The target was a bacterial DUF3224 domain-containing protein.

Target sequence: MARSGDLQLTKECSEYRGQAGDFCTITSSNLDEIQAGAKVIYAEAAGEGTLDTDVVLDAGSGNTAKGHVVLDLAANKGTATFSGGTGKFVGFEAHADVTADSDGLWHWSGTYSFD

Starting minibinder sequence: MRAVLDDFLRRLSERLPGFEVRPTYFGPDIVVVPVYDRARPSRRPRASVIVYDVREDGTANAYLTDNRRGGSPISLDRIPLAELVDEIDRVVRQ

Predicted starting complex, target first:
Amino acid sequence: MARSGDLQLTKECSEYRGQAGDFCTITSSNLDEIQAGAKVIYAEAAGEGTLDTDVVLDAGSGNTAKGHVVLDLAANKGTATFSGGTGKFVGFEAHADVTADSDGLWHWSGTYSFD
Amino acid sequence: MRAVLDDFLRRLSERLPGFEVRPTYFGPDIVVVPVYDRARPSRRPRASVIVYDVREDGTANAYLTDNRRGGSPISLDRIPLAELVDEIDRVVRQ
């Protein structure tokens, strides 16, 4: 891989109510390509106690990444993966563990790479 | 790209007079389109569409979700937007 590193970001999900087309907003990130204000848009509605859905990460200006989120809503734990995208996200891969904190902020912690 | 999306949304609205489309643009090349059934008012849209990576040639990627039946969205890669109108029409007629 031409470039790789640790991925640490947070997001708030006030615009996510469990429906397809809802979104969360990135609030902090250690990856320049994913700045605060980027949107994670969910393709599928939440199930009973679970979320298992494709997502589109929209970082603005034509920069999108395609991903998948699996989450146990009772445990507030899961995974997010990304593979490919447009603009700055061509050749992008990522894998992150997903957790929620007591303030309701969501944390993604893992790794990324670019070809 | 905004003009391509505006034309798509116009065609979709004309195709689906019994439905209300309420698009939200996230940028010039990405729009989220909940589609509401005018005959069956609900806070839940009849279908939800994410249109992204829109290009000047009138193609895009999309996720299309049938909110009445649930389940996984239909993933459409590099679809002409005219054909996406047809796919949305097919879903909401079910």
């Amino acid at each position: 891989m031409a470039r790789s590193g640790d991925l640490q970001l947070t997001k708030e999900c006030s615009e996510y109510r469990g429906q397809a087309g809802d979104f969360c907003t990135i609030t902090s990130s250690n990856l320049d390509e994913i700045q605060a204000g980027a949107k994670v848009i969910y393709a599928e509605a939440a199930g009973e106690g679970t979320l298992d859905t494709d997502v589109v990460l929209d970082a603005g200006s034509g920069n999108t990444a395609k991903g998948h989120v699996v989450l146990d809503l009772a445990a507030n734990k899961g995974t997010a993966t990304f593979s490919g995208g447009t603009g700055k996200f061509v050749g992008f891969e990522a894998h992150a563990d997903v957790t929620a904190d007591s303030d309701g902020l969501w944390h993604w912690s893992g790794t990324y790479s670019f070809d | 790209m905004r003009a391509v999306l505006d034309d798509f949304l116009r065609r979709l609205s004309e195709r689906l007079p019994g439905f209300e489309v309420r698009p939200t643009y996230f940028g010039p090349d990405i729009v989220v389109v909940p589609v509401y059934d005018r005959a069956r008012p609900s806070r839940r849209p009849r279908a939800s569409v994410i249109v992204y990576d829109v290009r000047e040639d009138g193609t895009a990627n999309a996720y299309l979700t049938d909110n009445r039946r649930g389940g996984s969205p239909i993933s459409l890669d590099r679809i002409p937007l005219a054909e996406l109108v047809d796919e949305i029409d097919r879903v909401v007629r079910q």

All structures and binding outcomes described here were computed by a model, and none was measured.

## Mutant 1: V32D

Val32, on the binder's third strand, lay against Gly21 and Ile41 of the target. As far as predicted binding went, V32D was severely detrimental. The model could no longer place the binder reliably. Burying a carboxylate against a nonpolar patch costs it its surrounding water and offers no partner in return, which probably explained the loss.

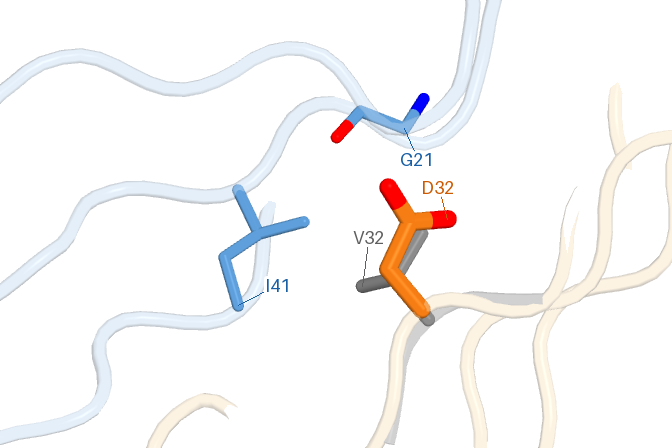
V32D is overlaid on the earlier pose near target Gly21 and Ile41, with the old side chain gray, the new one orange and target residues blue. Only one of the repeated predictions is pictured each time, with dashes for its possible hydrogen bonds; a bond that most other predictions lack is treated as absent in the text.

## Mutant 2: I50V

Ile50, on the binder's fourth strand, rested on target Ile41 and Ala43. When I50V was introduced into the running best, still the starting design, predicted binding weakened. Valine only grazed Ala43 and Val56 of the target. Binder Phe26 also lost target Lys39, and binder Ser48 lost its hold on target Ala20. Isoleucine's extra carbon apparently helped seat the neighbouring side chains as well as its own.

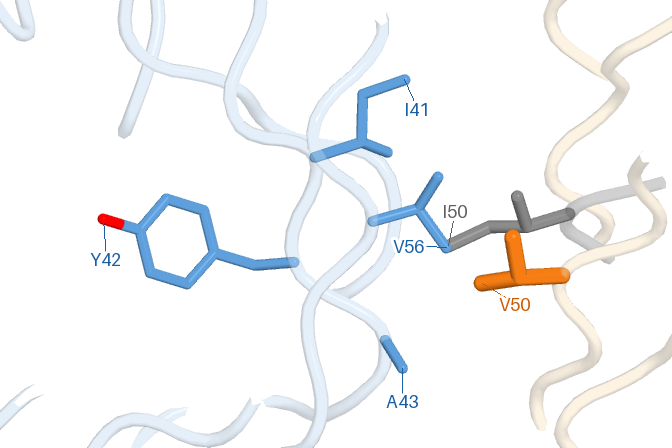
I50V is shown with target Ile41, Tyr42, Ala43 and Val56.

## Mutant 3: R44N

Arg44, in a binder loop, formed a hydrogen bond with target Gln19. Relative to the running best, R44N sharply lowered the expected affinity. No dependable binding arrangement emerged. Asparagine can also form hydrogen bonds, but it is much shorter and uncharged, and it may have been unable to span the gap.

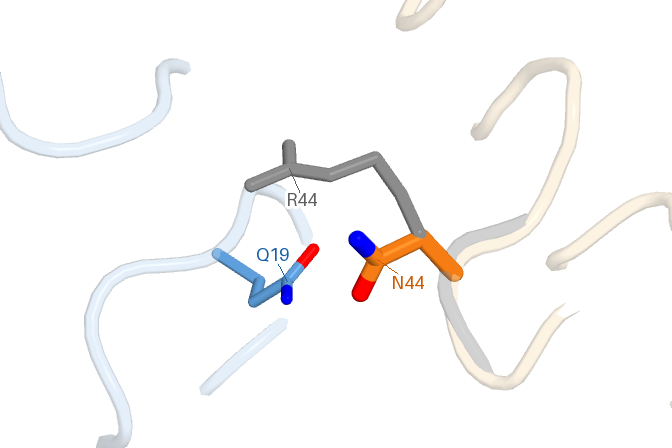
R44N is overlaid on the earlier pose beside target Gln19.

## Mutant 4: D77L

Asp77, on the binder's sixth strand, formed a salt bridge with target Lys66. The model flagged D77L as a possible large loss of affinity. The binder's position became uncertain. Leucine resembles aspartate in shape but cannot pair with a lysine's charge, so this site seemed to reward a negative side chain.

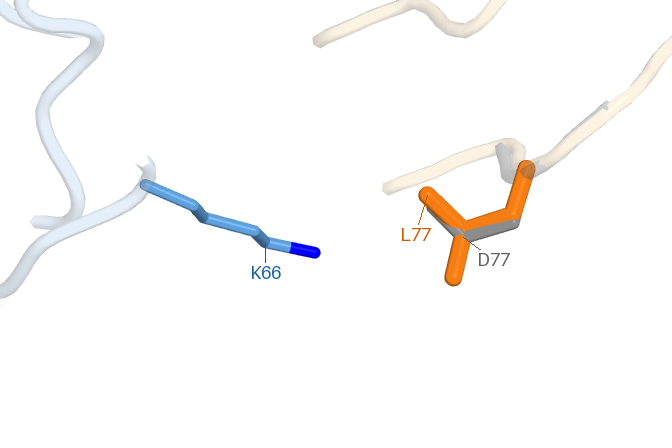
D77L is overlaid on the earlier pose beside target Lys66.

## Mutant 5: F26H+S48D+D53P

Phe26, on the binder's second strand, covered target Phe23, Lys39 and Ile41. Binder Ser48 touched target Ala20 and hydrogen-bonded to its backbone, while Asp53, in a binder loop, leaned on target Thr86. For predicted binding, F26H+S48D+D53P was highly detrimental. The model found no convincing complex. A more polar ring, a new charge beside the target backbone and a proline's constraint on the loop were all plausible causes, and this mutant could not separate them.

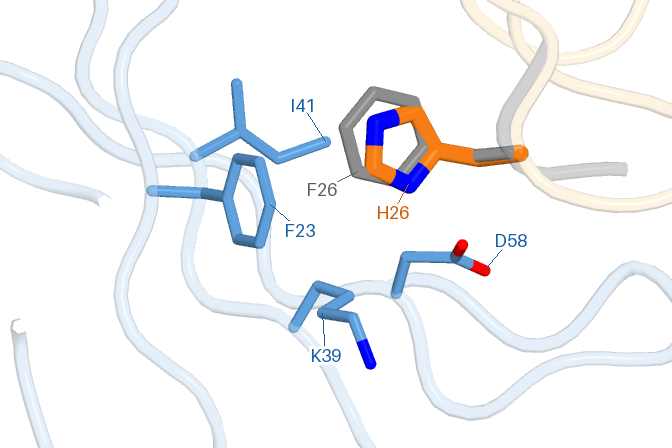
F26H is overlaid on the earlier pose among target Phe23, Lys39, Ile41 and Asp58.

## Mutant 6: F26L+R44K+Y63Q

Tyr63, on the binder's fifth strand, lay across target Ala43, Asp54 and Val56 and hydrogen-bonded to Asp54. It was changed together with Phe26, on the target's Phe23 patch, and Arg44, the partner of target Gln19. With F26L+R44K+Y63Q in the running best, modelled binding was greatly weakened. No trustworthy pose remained. Two aromatic rings and a guanidinium group had gone at once, so keeping a hydrophobe at 26 and a positive charge at 44 was apparently not enough.

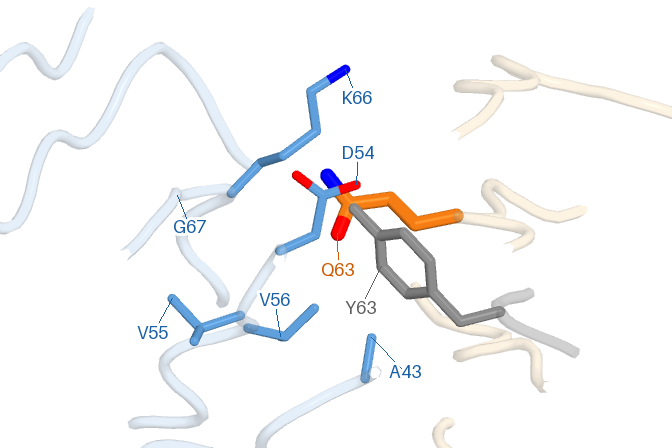
Y63Q is shown with target Ala43, Asp54, Val56 and Lys66.

## Mutant 7: R44I+I50Y+D53S

Binder Arg44, Ile50 and Asp53 met the target at Gln19, at Ile41 and Ala43, and at Thr86, respectively. Compared with the running best, R44I+I50Y+D53S had a far lower predicted affinity. The binder could not be docked with any certainty. Isoleucine had no side-chain donor for Gln19, and tyrosine may have crowded position 50, but no single mutation could be blamed.

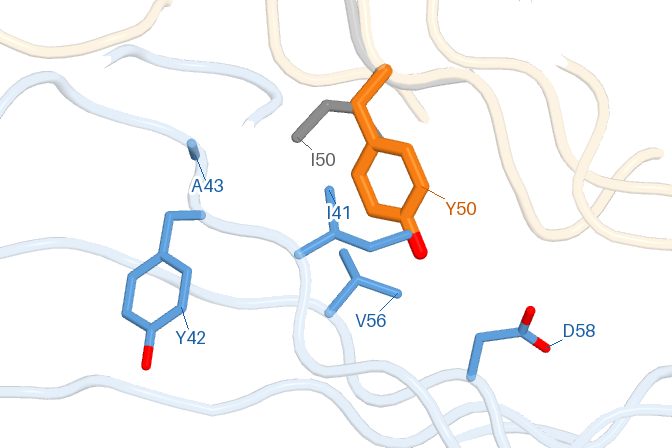
I50Y is overlaid on the earlier pose near target Ile41, Ala43 and Val56.

## Mutant 8: G71A

Gly71, in a binder loop, only brushed target Glu44. The prediction for G71A pointed to a loss of affinity. Alanine made the same faint contact, and binder Ile30 gained one with target Thr64, so the contacts did not explain the result. The loop may have needed a backbone conformation that glycine adopts more easily.

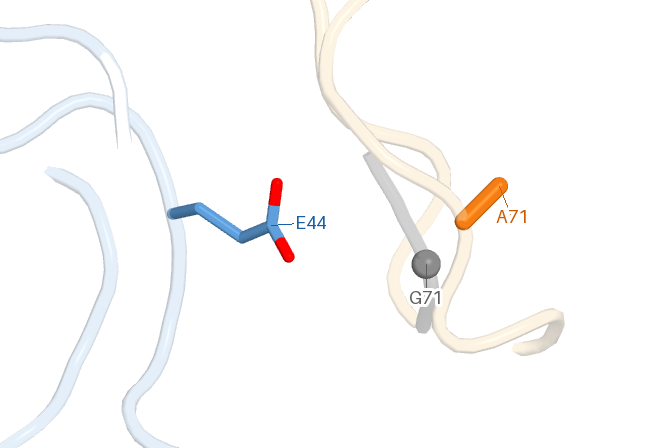
G71A is shown beside target Glu44.

## Mutant 9: I30V

Ile30, on the binder's third strand, sat against target Asp58. In terms of computed binding, I30V was beneficial, and this mutant became the running best. Valine kept the same contact, which left the cause unclear. It may have fitted better beside the charged aspartate by presenting less hydrocarbon while retaining the branching that suits a strand.

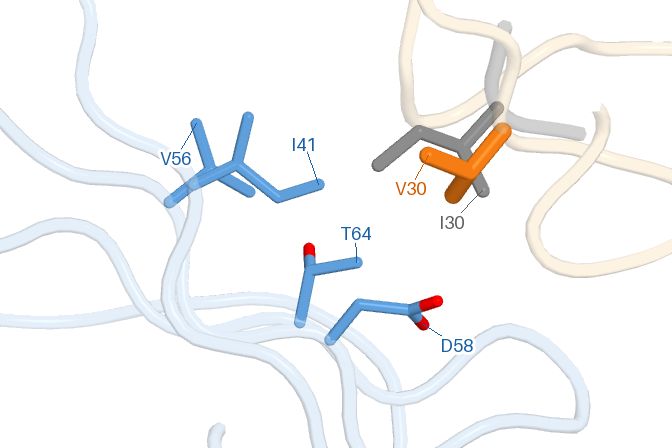
I30V is shown with target Ile41, Val56, Asp58 and Thr64.

## Mutant 10: G27S+Y63F+P73T

Gly27, on the binder's second strand, had no lasting contact with the target. Binder Tyr63 covered target Ala43, Asp54 and Val56, with its hydrogen bond to Asp54, and Pro73, on the sixth strand, touched target Ala43 and Glu44. When G27S+Y63F+P73T was introduced, predicted binding improved, and all three mutations joined I30V in the running best.

Ser27 formed a hydrogen bond with target Asp58. Phe63 gave up the bond to Asp54 but kept the packing and reached target Lys66, which also gained a hydrogen bond from binder Ser75. Thr73 retained only Glu44. The new polar contacts were plausible sources of the gain, although the credit belonged to the set as a whole.

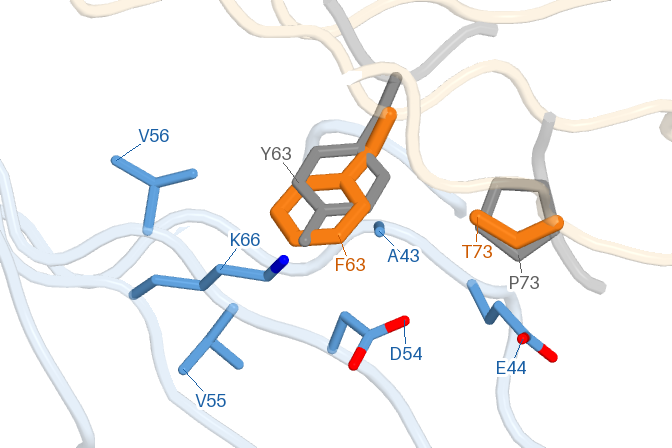
Y63F+P73T is shown with target Ala43, Glu44, Asp54, Val56 and Lys66.

## Mutant 11: S27R

Binder Ser27 was now hydrogen-bonded to target Asp58. Relative to the running best, S27R lowered the modelled affinity. Arginine did form a salt bridge with Asp58, and it lay against that residue and target Gly60. Binder Tyr52 gained target Thr64, but binder Val30 lost Asp58 and binder Thr65 lost its packing on target Ala20. Accommodating the long side chain seemed to cost more than the charge pair returned.

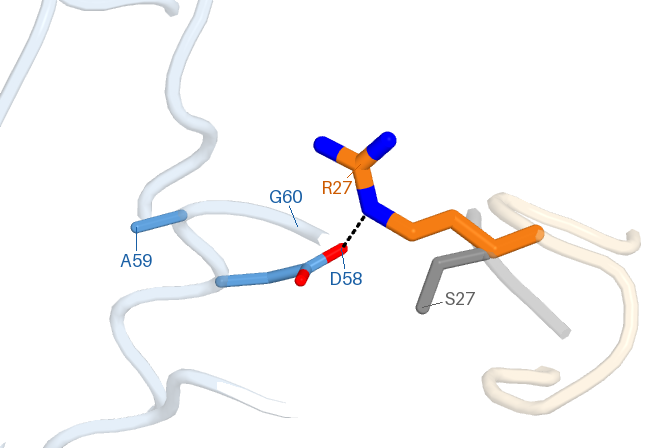
S27R is shown with target Asp58, Ala59 and Gly60.

## Mutant 12: S27T

The next mutation again replaced the binder serine that bonded to target Asp58. The model marked S27T as a possible affinity loss. Threonine touched target Gly60 and made no hydrogen bond to Asp58, perhaps because its methyl group turned the hydroxyl away. Together with the arginine result, this suggested that the site suited a compact, unbranched donor.

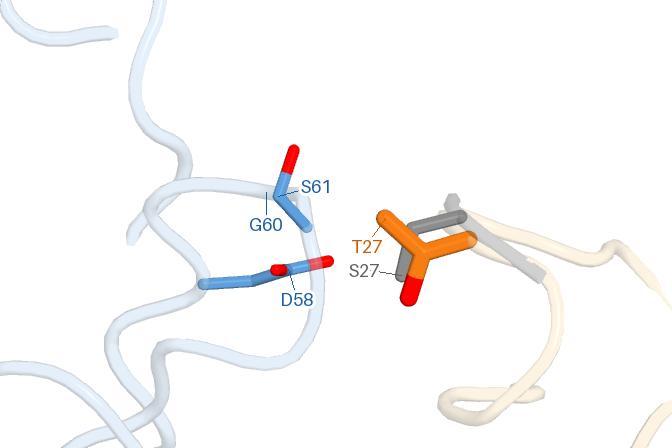
S27T is shown with target Asp58, Gly60 and Ser61.

## Mutant 13: F26E+V32S+I50W

Binder Phe26, Val32 and Ile50 all converged on target Ile41, with Phe26 extending to Phe23 and Lys39, and Ile50 to Ala43. As far as expected binding went, F26E+V32S+I50W was strongly detrimental. The model did not settle on a credible pose. Surrounding Ile41 with a charge, a small polar group and a very bulky ring probably dismantled the hydrophobic cluster, though the individual costs were unknown.

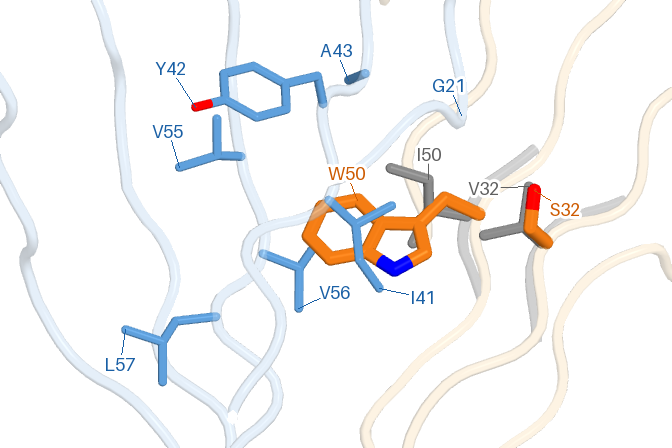
V32S+I50W is overlaid on the earlier pose near target Gly21, Ile41, Ala43 and Val56.

## Mutant 14: V30K+V32A+Y52M

Binder Val30 contacted target Asp58, Val32 contacted target Ile41, and Tyr52, on the fourth strand, contacted target Val56. Once V30K+V32A+Y52M was placed in the running best, predicted binding was much weaker. The binder adopted a different pose, in which Lys30 scarcely reached Asp58, Ala32 skimmed target Ala43 and Met52 lay on target Thr64. The original side chains had probably held the binder in register together, and putting a lysine near an aspartate did not secure a salt bridge.

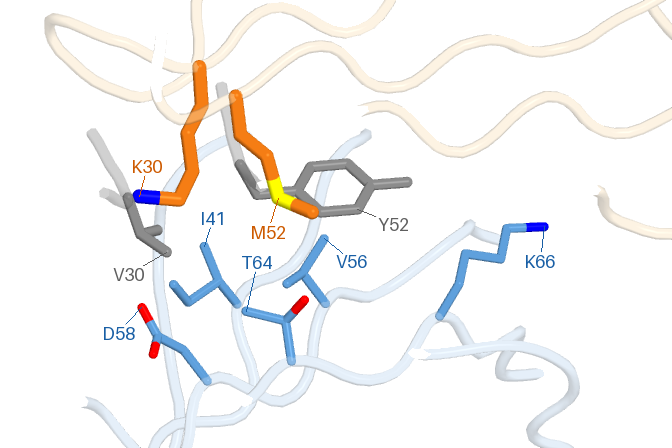
V30K+Y52M is shown with target Ile41, Val56, Asp58, Thr64 and Lys66.

## Mutant 15: I50M

Binder Ile50 still rested on target Ile41 and Ala43. Against the running best, I50M reduced the computed affinity. Methionine kept both contacts and added target Val56, while binder Ser75 lost its hydrogen bond to target Lys66. Since both a shorter and a more flexible hydrophobe had fallen short, the site appeared to favor isoleucine's particular size and branched shape.

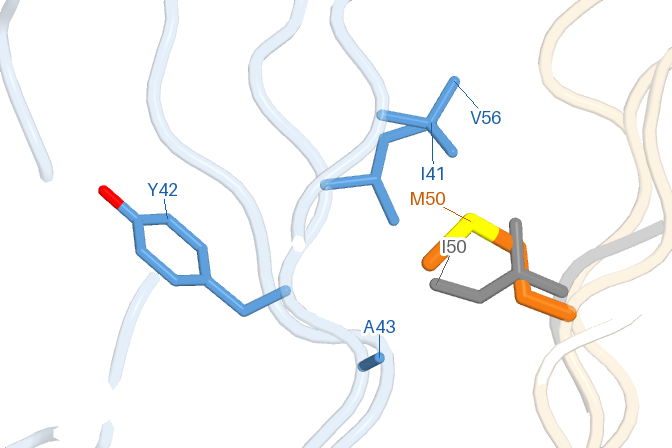
I50M is shown with target Ile41, Tyr42, Ala43 and Val56.

## Mutant 16: F63Y+T73V+D77R

Binder Phe63 lay on target Ala43, Asp54, Val56 and Lys66, Thr73 touched target Glu44, and Asp77 paired with Lys66. The prediction flagged F63Y+T73V+D77R as a possible major loss of affinity. Tyr63 kept its neighbours except Lys66 but formed no hydrogen bond to Asp54, and Val73 still touched Glu44. Arg77 brought a positive charge close to Lys66, which also lost its bond with binder Ser75. Repulsion was a likely contributor, consistent with the result for D77L, but it was not tested alone.

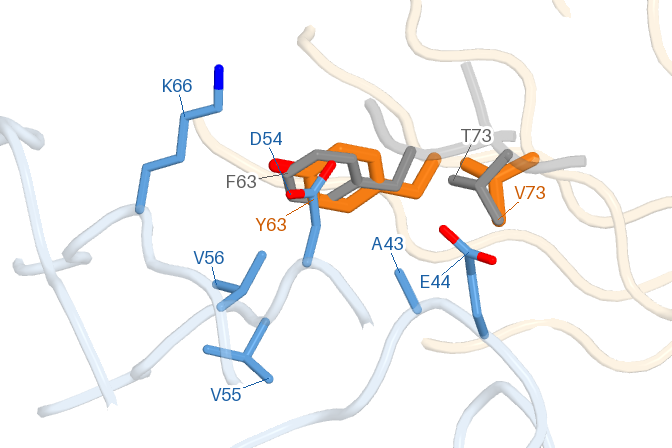
F63Y+T73V is shown with target Ala43, Glu44, Asp54, Val56 and Lys66.

## Mutant 17: F26R+G58A+N61D

Binder Phe26 covered target Phe23, Lys39 and Ile41, whereas the binder's Gly58, in a loop, and Asn61, on the fifth strand, had no regular target contacts. For predicted binding, F26R+G58A+N61D was about neutral, and the running best was retained. None of the new side chains engaged the target steadily. Instead, binder Tyr25 took over the patch that Phe26 had left. This substitution by a neighbour probably masked the loss and suggested that an aromatic ring there mattered more than the position supplying it.

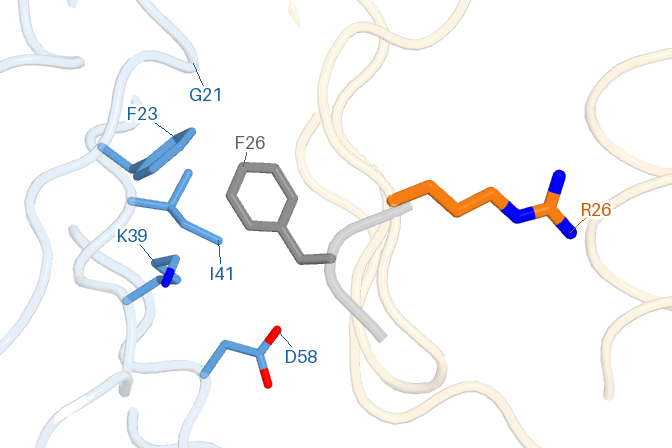
F26R is shown with target Gly21, Phe23, Lys39, Ile41 and Asp58.

## Mutant 18: F63Y

Binder Phe63 touched target Ala43, Asp54, Val56 and Lys66. When F63Y alone was introduced into the running best, predicted binding improved, and the mutation was kept. Tyrosine restored the hydrogen bond to Asp54, and binder Ile50 gained a contact with target Gly21. These apparently outweighed the loss of the Lys66 contacts made by the ring and by binder Ser75.

This result suggested that mutant 10 had gained through G27S, P73T or both, despite Y63F. It likewise pointed to T73V, D77R or both as the problem in mutant 16.

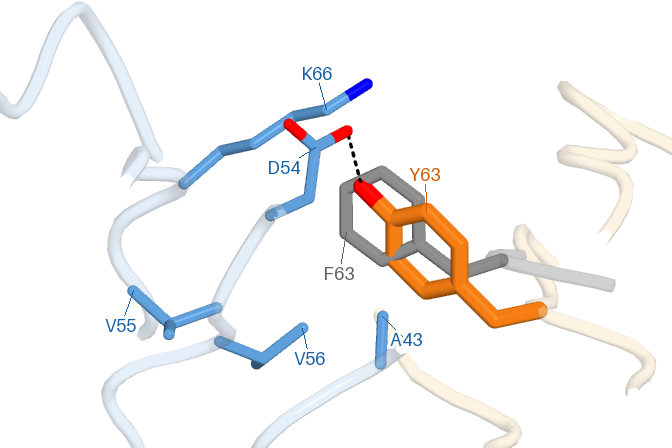
F63Y is shown with target Ala43, Asp54, Val56 and Lys66.

## The final design and the target's preferences

Mutant 18 was the best design overall. It differed from the start by G27S+I30V+P73T and was predicted to bind far better, with a confidently modelled interface.

Final sequence: MRAVLDDFLRRLSERLPGFEVRPTYFSPDVVVVPVYDRARPSRRPRASVIVYDVREDGTANAYLTDNRRGGSTISLDRIPLAELVDEIDRVVRQ

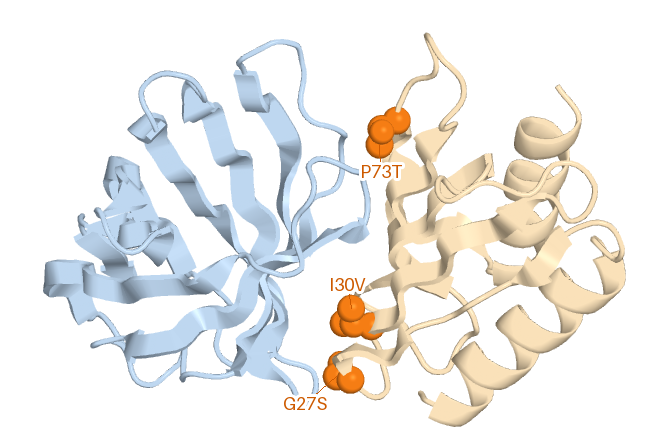
The final complex is shown with the target pale blue, the binder pale orange and the side chains that differ from the start as orange spheres.

The predictions favored a closely fitted hydrophobic cluster around target Gly21, Ile41 and Ala43, supplied by binder Val32 and Ile50. Beside it, target Phe23, Lys39 and Ile41 were covered by an aromatic ring, normally binder Phe26. Binder Tyr52 and Tyr63 covered target Val56, and tyrosine was preferred to phenylalanine at 63, where it could also bond to target Asp54.

Around this core, the predictions favored small side chains facing target Asp58, with serine at binder position 27 and valine at 30. Binder Thr65 and Thr73 hydrogen-bonded to the backbone of target Ala43, while Ser48 and Asp53 rested on target Ala20 and Thr86. Single mutations also supported keeping binder Gly71, Arg44 and Asp77, although the earlier bonds of the last two to target Gln19 and Lys66 were not evident in the final model.

The changes to avoid, by these predictions, were a charge at binder position 32, a shorter or more flexible hydrophobe at 50, a larger side chain than serine at 27, and a nonpolar or, probably, positive residue at 77.